The starting design was a 124-residue nanobody set against a BC1872 family protein from Paenibacillus. Its CDR2 and CDR3 loops gathered around the target's C-terminal helix, while its framework lay along a neighboring loop.

Target sequence: MSSRERDAWVEKTVFGGETFGEFRLVNGVRVLIPQYTTDISAAWKVVEEMRLDHFLHLTDETPYGWSVDMYPAGESIVTQDINADTAPEAIGLAAIIAKLATEE

Starting nanobody: QVQLQESGGGLVQAGGSLRLSCAASGRTDSINIVGWFRQAPGKEREFVATVIRSLGVNVYADFVKGRFTLSRDNAKNMVYLQMNSLKPEDTAVYYCGAKTGSPGFSRPEAYDYWGQGTQVTVSS

Folding the sequences together gives this model.
Amino acid sequence: MSSRERDAWVEKTVFGGETFGEFRLVNGVRVLIPQYTTDISAAWKVVEEMRLDHFLHLTDETPYGWSVDMYPAGESIVTQDINADTAPEAIGLAAIIAKLATEE
Amino acid sequence: QVQLQESGGGLVQAGGSLRLSCAASGRTDSINIVGWFRQAPGKEREFVATVIRSLGVNVYADFVKGRFTLSRDNAKNMVYLQMNSLKPEDTAVYYCGAKTGSPGFSRPEAYDYWGQGTQVTVSS
């Protein structure tokens, strides 16, 4: 899975947006999906959204990469084993998994 | 189209280990998710762990963190669940399920295929 495919998954699962390849809809206009899994500023928007109803643990495991856990306040049905070389990647994957754990 | 068969269950003392296997056959190239669930008598089928191929990750229920580990042998279409430090409350029938579609993984109703189950009994 490419980083752009992961960015689209973040857009759909975290922000509830419609996606069209590398694009999302903003006020009826197709614009590029932010680089959630490769750019730390975009990744921090994911953190800000998820922290509204999740506890987040971010761990720097240099030189082995980053570990991120996200679990809902008051309910924890999964323990995440999310590790990635970079913080944006770990944040994005952890957020996708946290949302999919409660998907119908 | 897809057939799943669990094996490796049995009787074990508390603190012991078992390795469960889920063998997939048939049209397995479209399977995205293989998940392990368990069901104790009188209880609902409960999520244990899953392999999500499209995301390249393994996910575990909180209650099994650190005790259970997923692995796979893609050449044999096998998914393994290594269960260590077993407790009497782990006693249940363990099922593997598979699905081809959406990567949602925690609800048994979303799975398309199921094995027949393997009994795990942990004595004190």
């Amino acid at each position: 899975m490419s980083s752009r495919e992961r960015d689209a998954w973040v857009e759909k699962t975290v922000f509830g947006g419609e996606t069209f390849g590398e694009f999302r809809l903003v006020n009826g206009v197709r614009v590029l999906i932010p680089q959630y899994t490769t750019d730390i500023s975009a990744a921090w928007k994911v953190v800000e959204e998820m922290r509204l109803d999740h506890f987040l643990h971010l761990t720097d495991e240099t030189p082995y990469g980053w570990s991120v856990d996200m679990y809902p306040a008051g309910e924890s049905i999964v323990t995440q084993d999310i590790n990635a070389d970079t913080a944006p990647e770990a944040i994005g994957l952890a957020a996708i998994i946290a949302k999919l754990a409660t998907e119908e | 189209q897809v057939q799943l068969q669990e094996s490796g269950g049995g009787l074990v003392q508390a603190g012991g280990s078992l390795r469960l296997s889920c063998a997939a056959s048939g049209r397995t190239d479209s399977i995205n998710i293989v998940g392990w669930f368990r069901q104790a008598p009188g209880k609902e089928r409960e999520f244990v762990a899953t392999v999500i191929r499209s995301l390249g990750v393994n996910v575990y229920a909180d209650f099994v963190k650190g005790r259970f580990t997923l692995s796979r042998d893609n050449a044999k279409n096998m998914v393994y669940l290594q269960m260590n430090s077993l407790k009497p409350e782990d006693t249940a029938v363990y099922y593997c399920g598979a699905k081809t579609g959406s990567p949602g993984f925690s609800r048994p109703e979303a799975y398309d295929y199921w094995g027949q189950g393997t009994q795990v009994t942990v004595s004190s």

Numbering runs sequentially along each chain, not by an antibody scheme. In CDR3, Phe105 rested on the target's Ile97, Leu100 and Ala101, and Pro103 on its Trp9 and Leu100. CDR2's Val57 and Val59 also met target Ile97, while framework Tyr60 and Asp62 formed backbone hydrogen bonds with the target loop at Thr79 and Ile77. All structures and binding effects here come from computation, not from experiment. Each design was built on and compared with the best so far, the incumbent.

The first mutation, Asn58Arg, replaced a CDR2 residue with no lasting target contact. Predicted affinity decreased. The variant could not be placed reliably, so contacts offered no explanation.

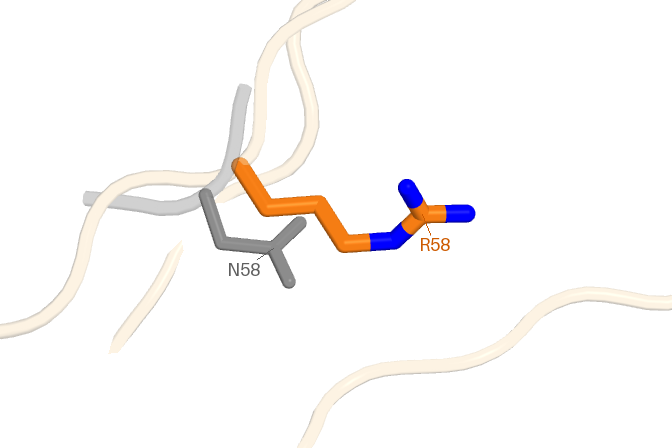
Asn58Arg, with the old side chain gray and the new one orange; target residues, blue in other close-ups, are too distant to appear. Only one of the repeated predictions is pictured each time, with dashes for its possible hydrogen bonds; a bond that most other predictions lack is treated as absent in the text.

Ala110Ile changed a CDR3 residue that also lacked a steady partner. It was computed to be favorable and became the incumbent. Isoleucine made no stable contact either, leaving the gain unexplained.

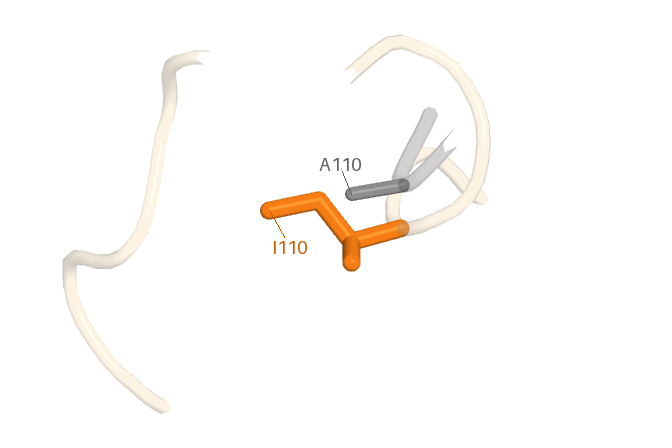
Ala110Ile, with no target residue near enough to draw.

In Gly104Arg + Ser106Gly, the old glycine had grazed target Leu100 and Glu103, while the serine had touched target Ala101 and hydrogen-bonded to its backbone. This was a better predicted binder, and both mutations were carried forward. Arg104 lay against target Trp9 and formed a salt bridge with Glu103, whereas Gly106 had no steady contact. Either charge pairing or a more flexible loop could have helped.

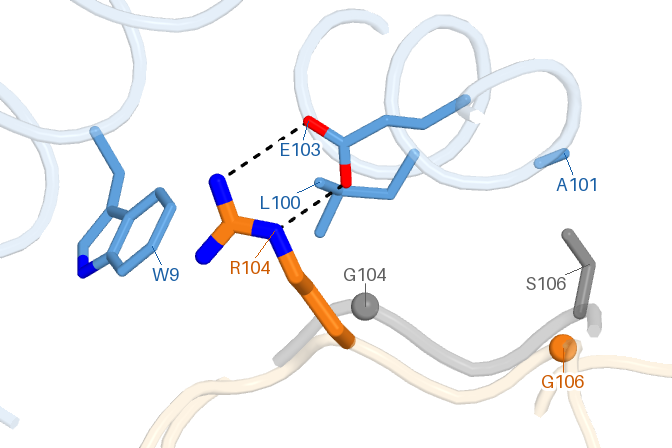
Gly104Arg + Ser106Gly beside target Trp9, Leu100, Ala101 and Glu103.

Ile52Val + Arg107His altered an isoleucine that brushed target Ile97 and an arginine resting on target Glu104. The pair was predicted to be harmful and was dropped. Val52 lost its light contact, while His107 still met Glu104 and hydrogen-bonded to the target's Glu103 backbone. Less positive charge near this acidic tail, or less bulk at position 52, may have been the cost.

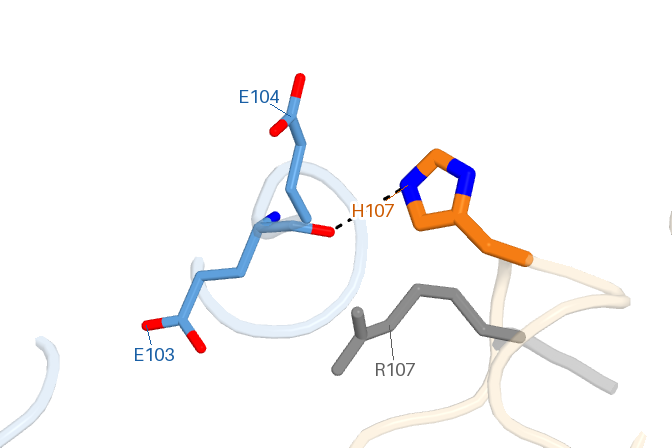
Arg107His beside target Glu103 and Glu104.

Arg53Trp + Arg104Gly replaced a CDR2 arginine without steady contacts and the CDR3 arginine that engaged target Trp9 and Glu103. Predicted affinity increased, making this the incumbent. Trp53 found no stable partner and the salt bridge disappeared, but the nanobody shifted. Its Leu55 reached target Trp9, its Val59 met Thr79, and its Tyr60 paired backbones with Gln80, while some other packing was lost. The new seating may explain the gain, though neither mutation can be credited alone.

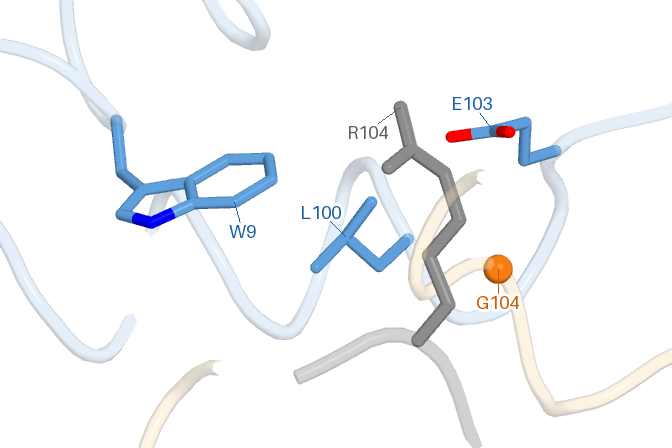
Arg104Gly beside target Trp9, Leu100 and Glu103.

Next came Phe105Tyr + Gly106Val. Phe105 had nestled among target Thr79, Ile97, Leu100 and Ala101, and the two binder residues had made backbone hydrogen bonds with Leu100 and Ala101, respectively. The result was a much poorer predicted binder. Tyr105 stayed on the target helix and bonded to Ile97's backbone, and Val106 touched Ala101, but the framework lost its backbone bonds to target Val78 and Gln80. Added bulk at either position may have disturbed the fit.

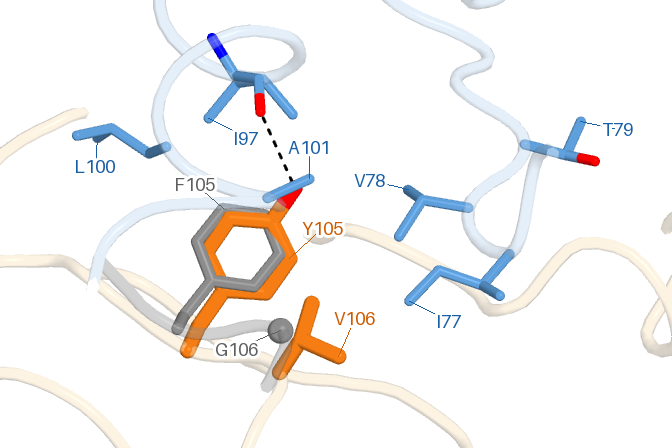
Phe105Tyr + Gly106Val among target Ile77, Val78, Thr79, Ile97, Leu100 and Ala101.

Gly106Ser, on its own, restored the original residue where glycine had paired backbones with target Ala101. Predicted affinity decreased sharply. Serine still hydrogen-bonded to Ala101, but the nanobody moved and lost the same two framework bonds. Together with the valine design, this suggested that the incumbent's seating left little room for a side chain here.

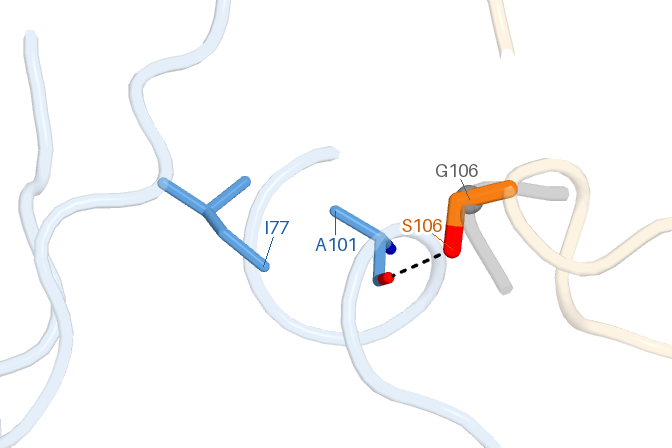
Gly106Ser beside target Ile77 and Ala101.

Val57Glu + Phe105Leu changed the valine lying on target Leu93 and the ring lodged between the target's helix and loop. It was computed to be strongly unfavorable, and no dependable pose emerged. A charge beside a hydrophobic surface and the loss of the ring were both plausible causes.

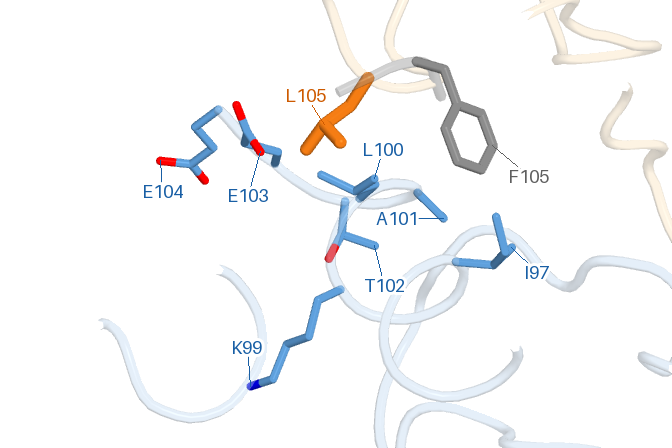
Phe105Leu laid onto the incumbent's pose, near target Ile97, Leu100 and Ala101.

Gly56Asn + Pro103Arg replaced a glycine with no regular partner and the proline on target Trp9 and Leu100. This combination was predicted to be very harmful. Asn56 remained unengaged, while Arg103 formed a salt bridge with target Glu103 and a hydrogen bond to Glu104's backbone. These apparently could not offset losing the proline's packing and the framework bonds to target Val78 and Gln80.

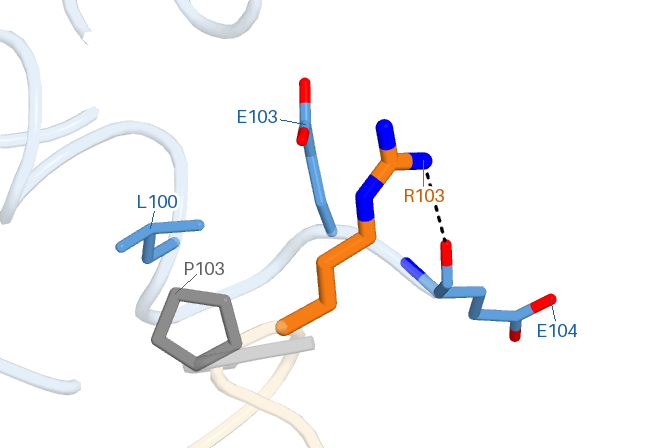
Pro103Arg near target Leu100, Glu103 and Glu104, with the old binder laid onto the new pose.

Phe105Arg + Ile110Phe exchanged the ring on the target helix and an isoleucine that by now touched target Glu104. Predicted affinity fell steeply, and the variant's position was uncertain. Arginine probably suited the hydrophobic patch poorly, although the larger residue at 110 may have contributed.

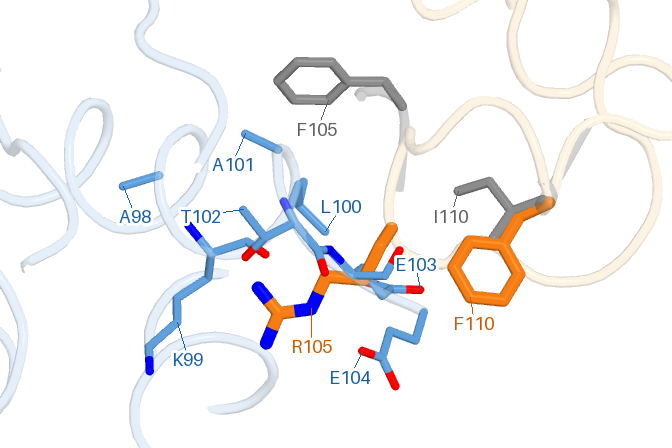
Phe105Arg + Ile110Phe laid onto the incumbent's pose, along target Ala98 through Glu104.

In Ser102Gly + Phe105Ala, the serine had hydrogen-bonded to target Glu103 and the phenylalanine had covered target Ile97, Leu100 and Ala101. The design was a far poorer predicted binder, with no reliable placement. Trimming both side chains presumably sacrificed a polar contact and considerable buried surface.

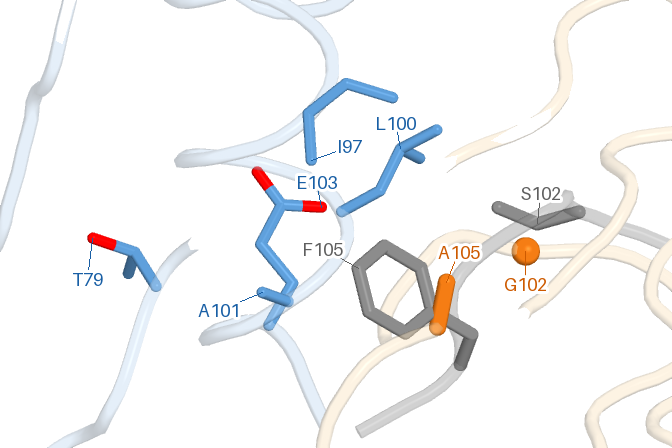
Ser102Gly + Phe105Ala with target Thr79, Ile97, Leu100, Ala101 and Glu103.

Pro103Ile + Phe105Ile changed two residues that shared target Leu100. The pair was computed to be highly unfavorable and gave no trustworthy pose. Both replacements were hydrophobic, which suggested that shape mattered too, whether proline's constrained backbone or phenylalanine's flat ring.

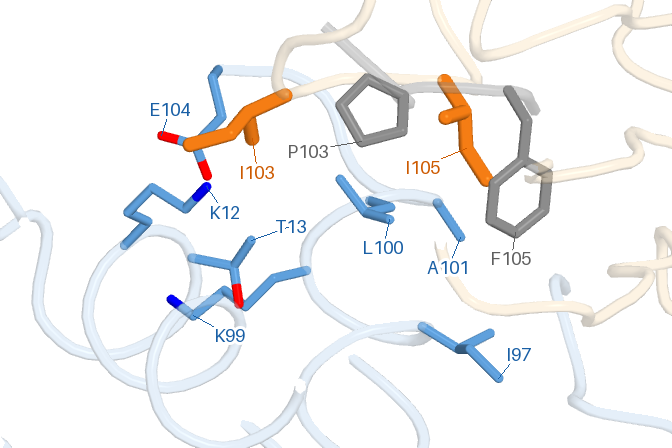
Pro103Ile + Phe105Ile near target Lys12, Thr13, Ile97, Leu100 and Ala101.

Val59Gly + Phe105Leu altered two residues that both leaned on target Thr79 and Ile97. A large decrease in predicted affinity followed, without a convincing pose. Shrinking both may have hollowed out the interface, though their separate effects were unknown.

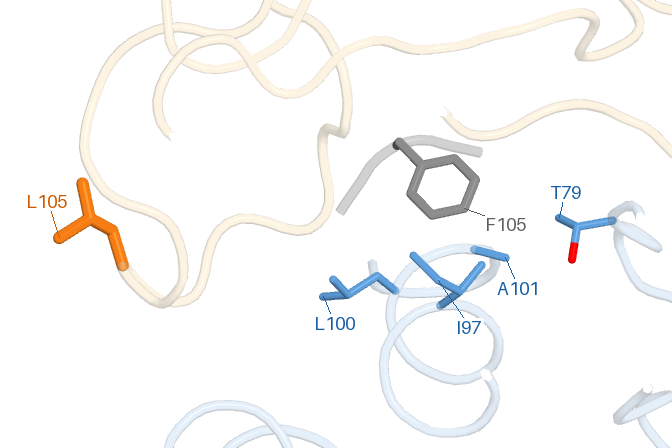
Phe105Leu laid onto the incumbent's pose, with target Thr79, Ile97, Leu100 and Ala101.

Glu109Arg reversed the charge of a CDR3 residue without a steady target contact. It was predicted to be harmless but brought no clear gain, so the incumbent stayed. Arginine also remained unengaged, which probably explained the tolerance.

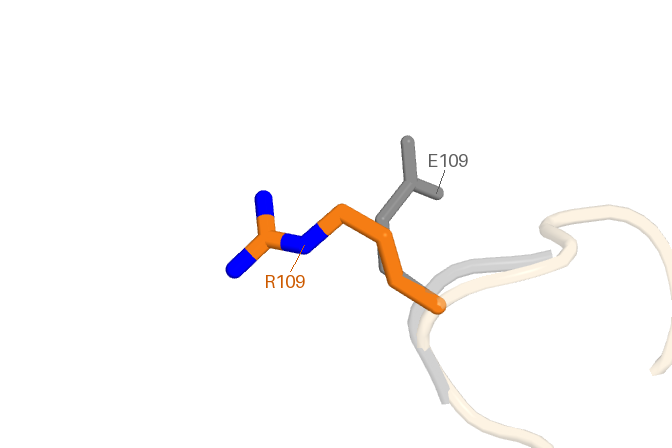
Glu109Arg, with no target residue within drawing distance.

Val59Gln + Gly104Tyr replaced the valine on target Thr79 and Ile97 and the glycine skimming target Leu100 and Glu103. This was a much poorer predicted binder. It adopted a different pose, with Gln59 at target Ile82 and Asn83, and Tyr104 on target Ile77, Thr79 and Ala101. Either the polar glutamine or the bulky tyrosine may have been incompatible with the earlier arrangement.

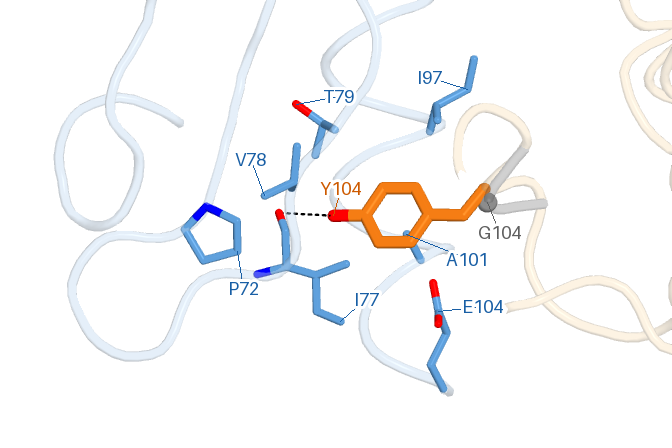
Gly104Tyr near target Ile77, Thr79 and Ala101, with the old binder laid onto the new pose.

Pro103Leu changed only the proline resting on target Trp9 and Leu100. It was predicted to be strongly harmful. Leucine touched the same partners, yet binder Val59 lost target Thr79, and the framework bonds to target Val78 and Gln80 vanished. Proline's rigidity may therefore have helped position the whole nanobody, consistent with the arginine and isoleucine designs.

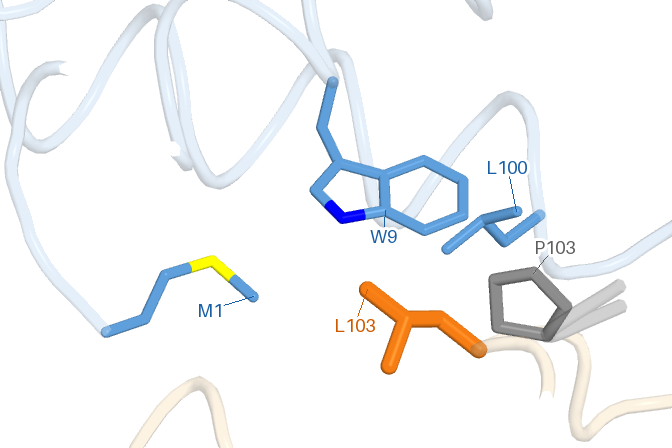
Pro103Leu beside target Met1, Trp9 and Leu100.

The best design overall was Arg53Trp + Ser106Gly + Ala110Ile, with position 104 back at its original glycine. It was a far better predicted binder than the start, and its interface was modelled with moderate confidence.

Final nanobody: QVQLQESGGGLVQAGGSLRLSCAASGRTDSINIVGWFRQAPGKEREFVATVIWSLGVNVYADFVKGRFTLSRDNAKNMVYLQMNSLKPEDTAVYYCGAKTGSPGFGRPEIYDYWGQGTQVTVSS

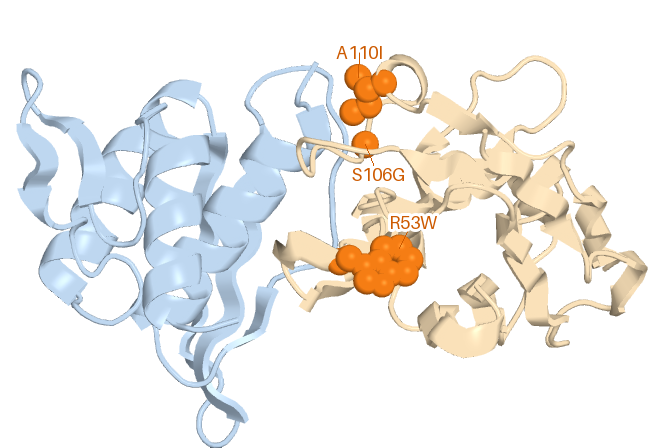
The final complex, with the target pale blue, the binder pale orange and side chains that differ from the start as orange spheres.

Against this target, the predictions favored a binder that held the hydrophobic helix face while pairing backbones with the adjacent loop. On the binder, that meant a rigid Pro103 against target Trp9 and Leu100, and a minimal Gly106 against Ala101, each supported by a single mutation. Aromatic Phe105 and the small hydrophobic Val57 and Val59 also appeared worth keeping, although they were changed only in pairs. At the edge, binder Ser102 and Arg107 offered a hydroxyl and a positive charge to the target's acidic tail, with Ile110 packed alongside.

The predictions disfavored designs that put a side chain at 106, replaced Pro103 or Phe105, or gained local contacts while losing the backbone bonds from binder Tyr60 and Asp62 to target Gln80 and Val78.